The binder, an antibody Fv, covered a mixed surface on its target, a PDZ domain-containing protein. On one side lay a helix with aromatic and aliphatic side chains set among charged ones. Beside it, strands and loops presented lysines and arginines, along with a few acidic residues.

Target sequence: MSCKTQGVLLLCHPVTWQPSKDGERLIGRILLNKRMKDGSVPRDSGALLGLKVVGGKMTESGRLCAFITKVRKGSLADTVGHLRPGDQVLEWNGRFLQGATFKEVYNIILESKPEPQVELVVSRPIG

Starting design: VH: QVQLVQSGAEVKKPGASVKVSCKAFGYIDIYSIIHWVRQAPGQGLEWVGWIKPRSGKTNYAQKFQGRVTMTRDTSISTAYMELSRLRSDDTAVYYCARLNVSIIALDIWGQGTMVTVSS VL: DIQMTQSPSSVSASVGDRVTIACRASESIDNDLNWYQQRPGKAPQLLIYAASNLASGVPSRFSGSGSGTDFTLTINSLQPEDFATYYCQQYDFFPWTFGGGTKLEIK

Residues are numbered sequentially along each chain, with the binder's marked VH or VL. The structures and binding effects described here are plausible, but all were computed rather than measured. Each variant was made from the incumbent, the best design up to that point.

## VH I33P

VH Ile33, in CDR-H1, rested against Leu110 on the target's helix. With proline in its place, the complex was predicted to be less tight than the starting one. The variant could not be placed reliably on the target, so the cause was uncertain, though proline may have distorted the local backbone.

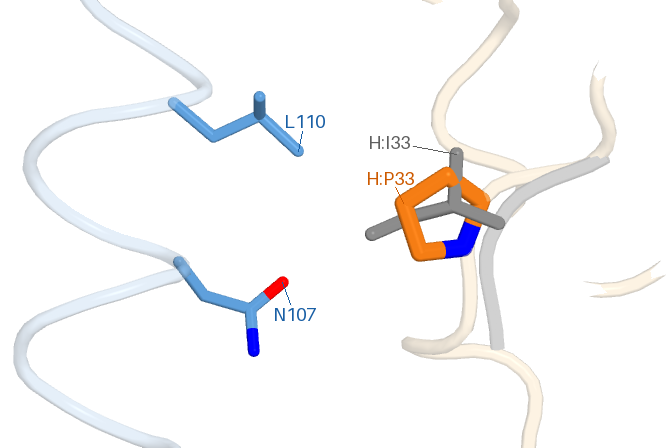
VH I33P laid onto the earlier design's pose, with the old side chain in gray, the new one in orange, and target Asn107 and Leu110 in blue. Only one of the repeated predictions is pictured each time, with dashes for its possible hydrogen bonds; the description keeps to bonds found in a majority of the models.

## VH I104P

In CDR-H3, VH Ile104 lay against the rings of target Phe102 and Tyr106. The predicted consequence of I104P for complex formation was a large loss. No dependable binding geometry emerged. Proline restricts the backbone and lacks an amide hydrogen, either of which could have upset the loop.

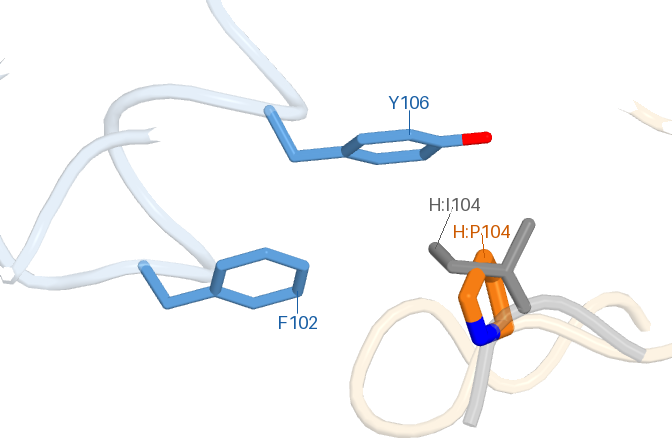
VH I104P beside target Phe102 and Tyr106.

## VH S102E

VH Ser102 only grazed target Phe102 and Lys103. When it became glutamate, predicted affinity fell sharply, and the starting design remained the incumbent. An acid near a lysine might seem a natural match, but the modelled arrangement was too uncertain to show any pairing. The larger, charged side chain may have been hard to accommodate.

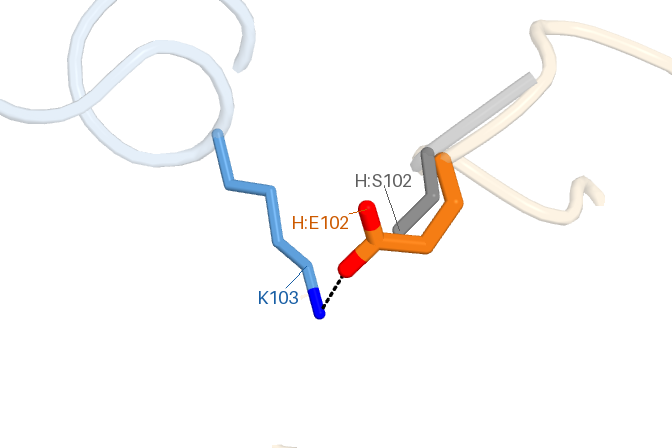
VH S102E near target Lys103.

## VH K52I

VH Lys52, in CDR-H2, hydrogen-bonded to target Asn107 and leaned on both that residue and Glu111. Benchmarked against the incumbent, the K52I variant ranked higher for predicted binding and replaced it.

The isoleucine gave up Asn107, kept Glu111 and reached target Leu110. Nonpolar contact with that leucine was probably worth more than the hydrogen bond. The light chain's contacts shifted too: VL Asp30 lost a salt bridge to the target's own Lys52, and VL Phe94 let go of target Ser45.

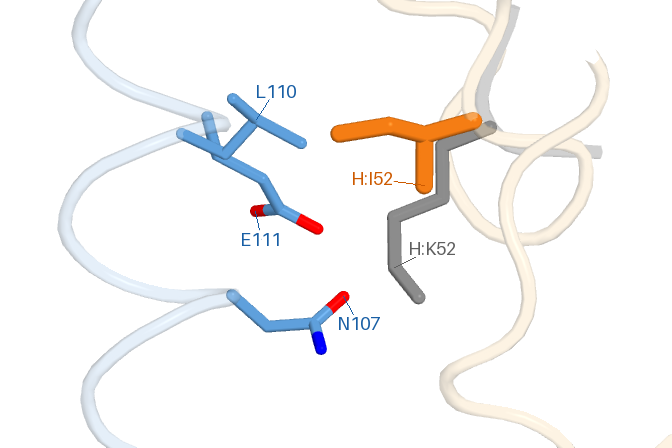
VH K52I with target Asn107, Leu110 and Glu111.

## VL F94E

VL Phe94, in CDR-L3, set its ring against target Leu110 and Lys113. Exchanging it for glutamate gave a predicted improvement on the incumbent, and F94E was carried forward with VH K52I. The glutamate formed a salt bridge with target Lys113, which suggested that matching this charge mattered more here than touching the leucine.

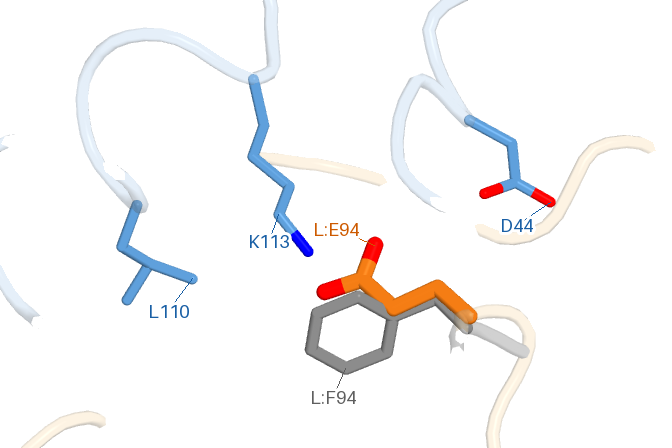
VL F94E among target Asp44, Leu110 and Lys113.

## VH S102Y

In the incumbent, VH Ser102 now hydrogen-bonded to target Lys103. The S102Y variant was predicted to bind less tightly and was dropped. Tyrosine lay against the lysine without the hydrogen bond, and other contacts disappeared, including that between VH Trp50 and target Lys113. Together with the glutamate result, this pointed to a position suited to a small side chain.

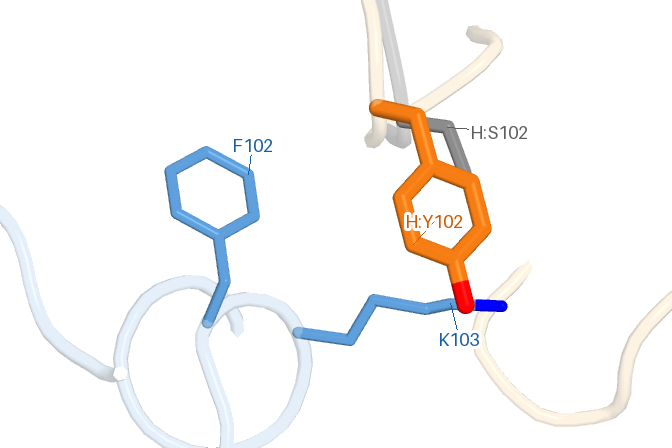
VH S102Y next to target Phe102 and Lys103.

## VH D29W/I52M with VL E94Y

VH Asp29 and VL Glu94 formed salt bridges with target Lys103 and Lys113, respectively, while VH Ile52 touched target Leu110 and Glu111. Mutating them together, as VH D29W/I52M and VL E94Y, brought a large loss in computed binding.

VH Trp29 found no stable partner, VH Met52 spanned target Asn107, Leu110 and Glu111, and VL Tyr94 lay on target Leu110 and Lys113. VH Tyr31 also lost its hold on the helix, although VL Asp30 regained its salt bridge. Removing both charge pairs with the helix was a likely cost, but no single mutation could be blamed.

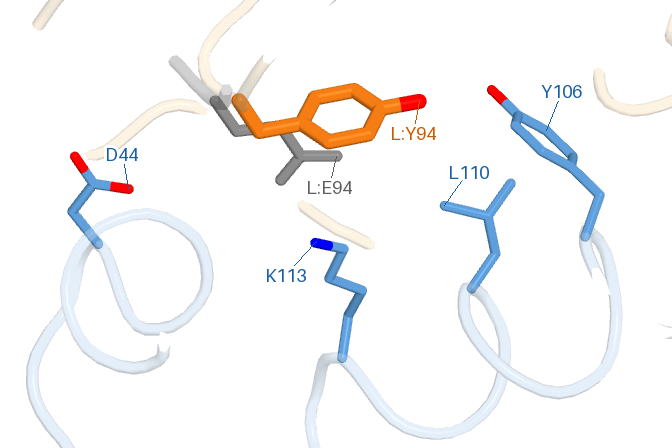
VL E94Y with target Asp44, Tyr106, Leu110 and Lys113.

## VH W50M

VH Trp50, in CDR-H2, covered target Leu110 and Lys113. The W50M variant's predicted affinity decreased steeply, so the tryptophan stayed. Methionine reached only the leucine, and farther along the helix VH Asp29 and Tyr31 both lost contact with target Lys103. The broad, rigid indole may have helped seat the heavy chain in a way that a flexible side chain could not.

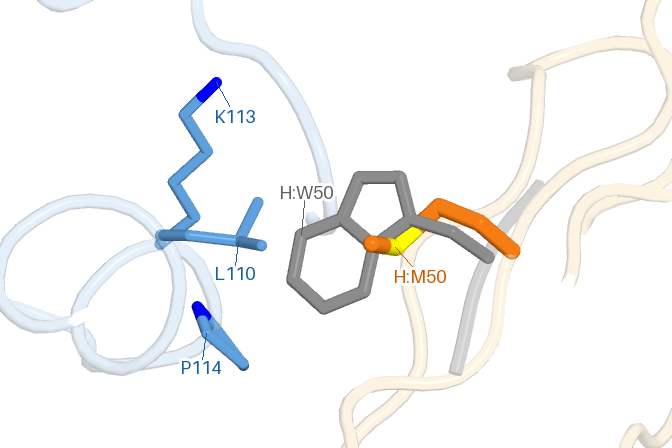
VH W50M near target Leu110, Lys113 and Pro114.

## VH Y31W/I33A with VL D92L

VH Tyr31 touched target Lys103, Glu104 and Asn107, VH Ile33 met target Tyr106 and Leu110, and VL Asp92 formed salt bridges with target Lys52 and Lys70. Compared with the incumbent, the variant carrying VH Y31W/I33A and VL D92L ranked higher for predicted binding, and all three mutations were kept.

VH Trp31 and Ala33 merely brushed target Asn107 and Leu110, respectively, while VL Leu92 lay along target Lys52 and Lys70. VL Asp30 recovered its salt bridge to target Lys52, and VH Lys57 gained a hydrogen bond to the backbone of target Glu111, but hydrogen bonds from VH Ser102 and VL Ser28 were lost. These contacts did not clearly explain the gain, which could be credited only to the combination.

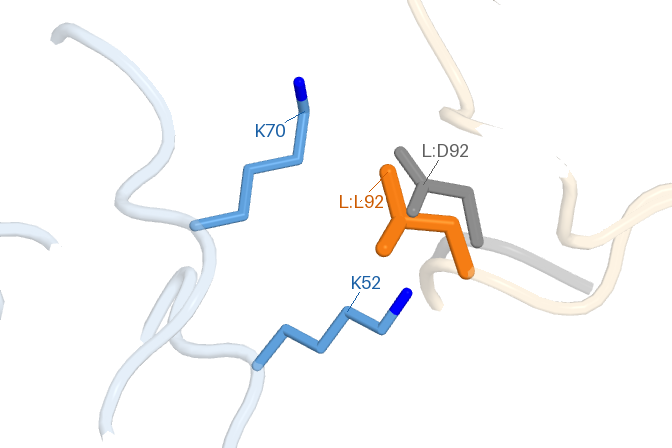
VL D92L beside target Lys52 and Lys70.

## VH I104Y

VH Ile104 still sat against target Phe102 and Tyr106. Tyrosine at this position was a severe regression from the incumbent in predicted binding. The variant's placement was unreliable, leaving its contacts unknown. Aromatic rings often pair well, but there may have been too little room for another.

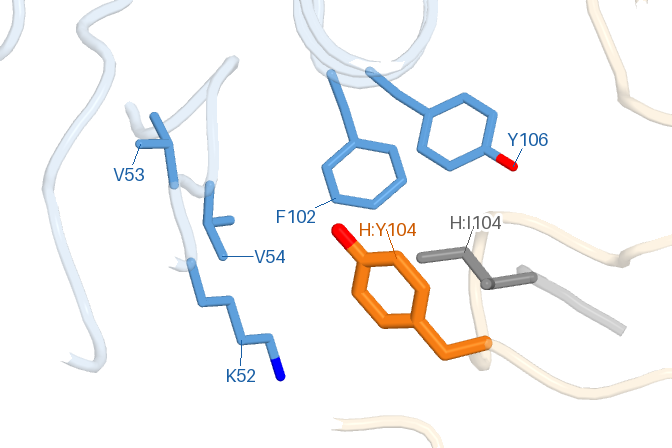
VH I104Y with target Lys52, Val53, Val54, Phe102 and Tyr106.

## VH L99W

VH Leu99, in CDR-H3, made only glancing contact with target Tyr106 and Leu110. The complex with the L99W variant was modelled as less tight than the incumbent's, and leucine was retained. Yet the tryptophan both pressed against target Tyr106 and hydrogen-bonded to it. The contacts did not account for the loss, though fitting so large a ring may have introduced strain.

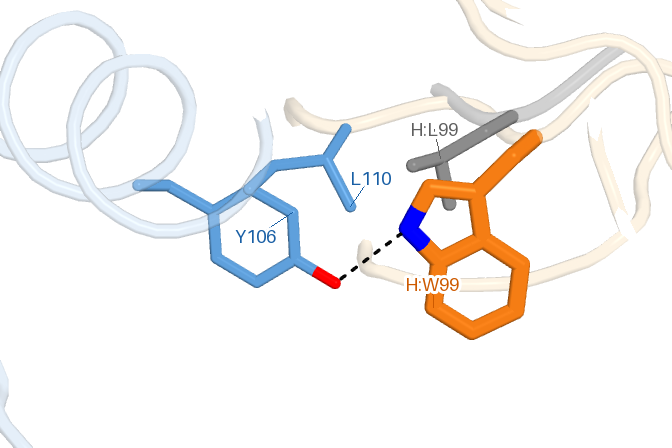
VH L99W near target Tyr106 and Leu110.

## VH I104T

Here VH Ile104, the partner of target Phe102 and Tyr106, became threonine. This made essentially no difference to predicted complex formation, and the incumbent stood. Threonine held only Tyr106, which VH Leu99 now also contacted, while VL Asp30 lost its bridge to target Lys52. Being compact and beta-branched like isoleucine, threonine perhaps preserved a fit that proline and tyrosine could not.

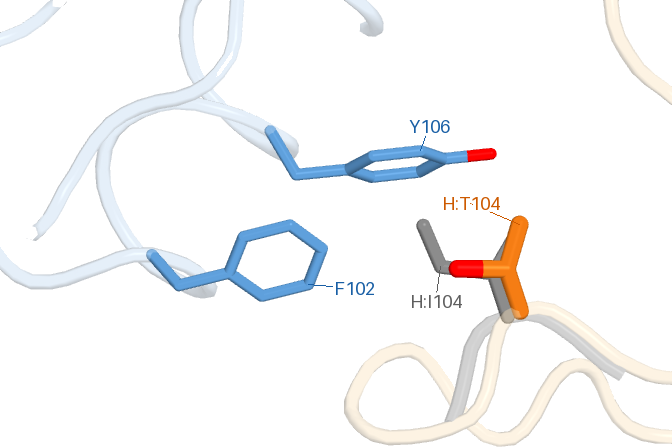
VH I104T alongside target Phe102 and Tyr106.

## VL L92F

VL Leu92 rested on target Lys52 and Lys70. With phenylalanine there, predicted affinity dropped substantially, and the variant was set aside. The ring touched only Lys70. VL Asp30 also lost its salt bridge to target Lys52, and VL Phe93 its contact with target Leu51, so the bulkier side chain probably disturbed its neighbors.

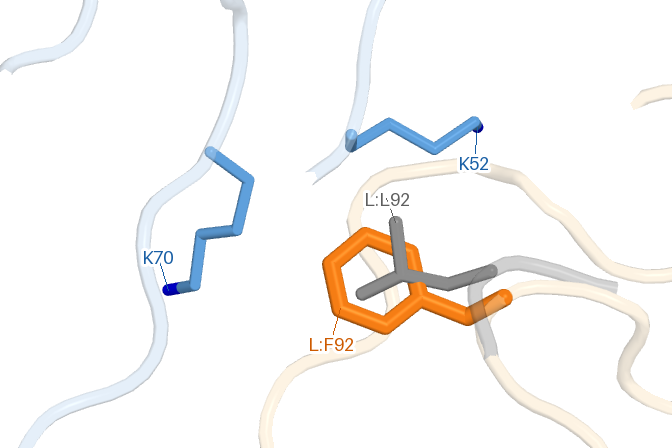
VL L92F with target Lys52 and Lys70.

## VH T58V

VH Thr58, in CDR-H2, scarcely reached target Pro114. Set against the incumbent, the T58V variant ranked about equally for predicted binding and was not adopted. Valine made the same faint contact, suggesting that trading a hydroxyl for a methyl mattered little at this edge of the interface.

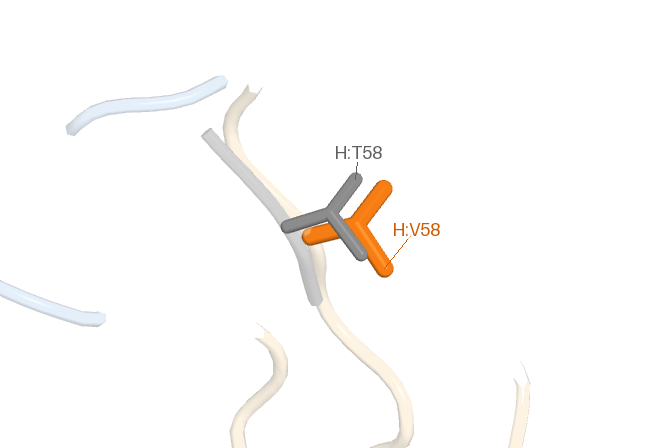
Close-up of VH T58V, with no target residue near enough to be drawn.

## What the target favored

The best design overall carried VH Y31W/I33A/K52I and VL D92L/F94E. It ranked far above the start for predicted binding, and its interface was modelled with confidence.

Final design: VH: QVQLVQSGAEVKKPGASVKVSCKAFGYIDIWSAIHWVRQAPGQGLEWVGWIIPRSGKTNYAQKFQGRVTMTRDTSISTAYMELSRLRSDDTAVYYCARLNVSIIALDIWGQGTMVTVSS VL: DIQMTQSPSSVSASVGDRVTIACRASESIDNDLNWYQQRPGKAPQLLIYAASNLASGVPSRFSGSGSGTDFTLTINSLQPEDFATYYCQQYLFEPWTFGGGTKLEIK

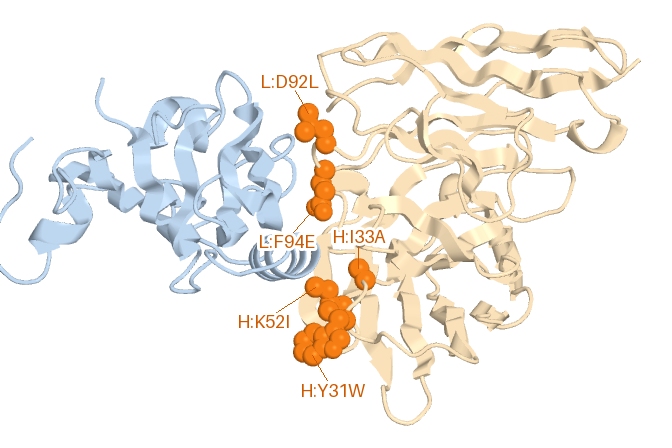
The whole final complex, with the target in pale blue, the binder in pale orange and the side chains that differ from the start as orange spheres.

Along the helix, the predictions favored nonpolar side chains of the proper shape. VH Trp50 supplied a broad ring and VH Ile52 a branched aliphatic group over target Leu110. VH Val101 and Ile104 met target Tyr106, with threonine tolerated in place of the isoleucine.

Around that core, they favored complementary charges. VH Asp29 and VL Glu94 paired with target Lys103 and Lys113, respectively, and VH Lys57 with target Glu111 and Glu115. The acidic VL Glu27, Asp30 and Asp32 faced the target's basic patch of Lys52, Lys70 and Arg72, where VL Leu92 and Phe93 added nonpolar contact.

The predictions argued against proline at VH 33 or 104, glutamate at VH 102, methionine at VH 50, and aromatic bulk at VH 99, 102 or 104 or at VL 92. Even where a residue hardly reached the target, a larger side chain was no assurance of tighter predicted binding.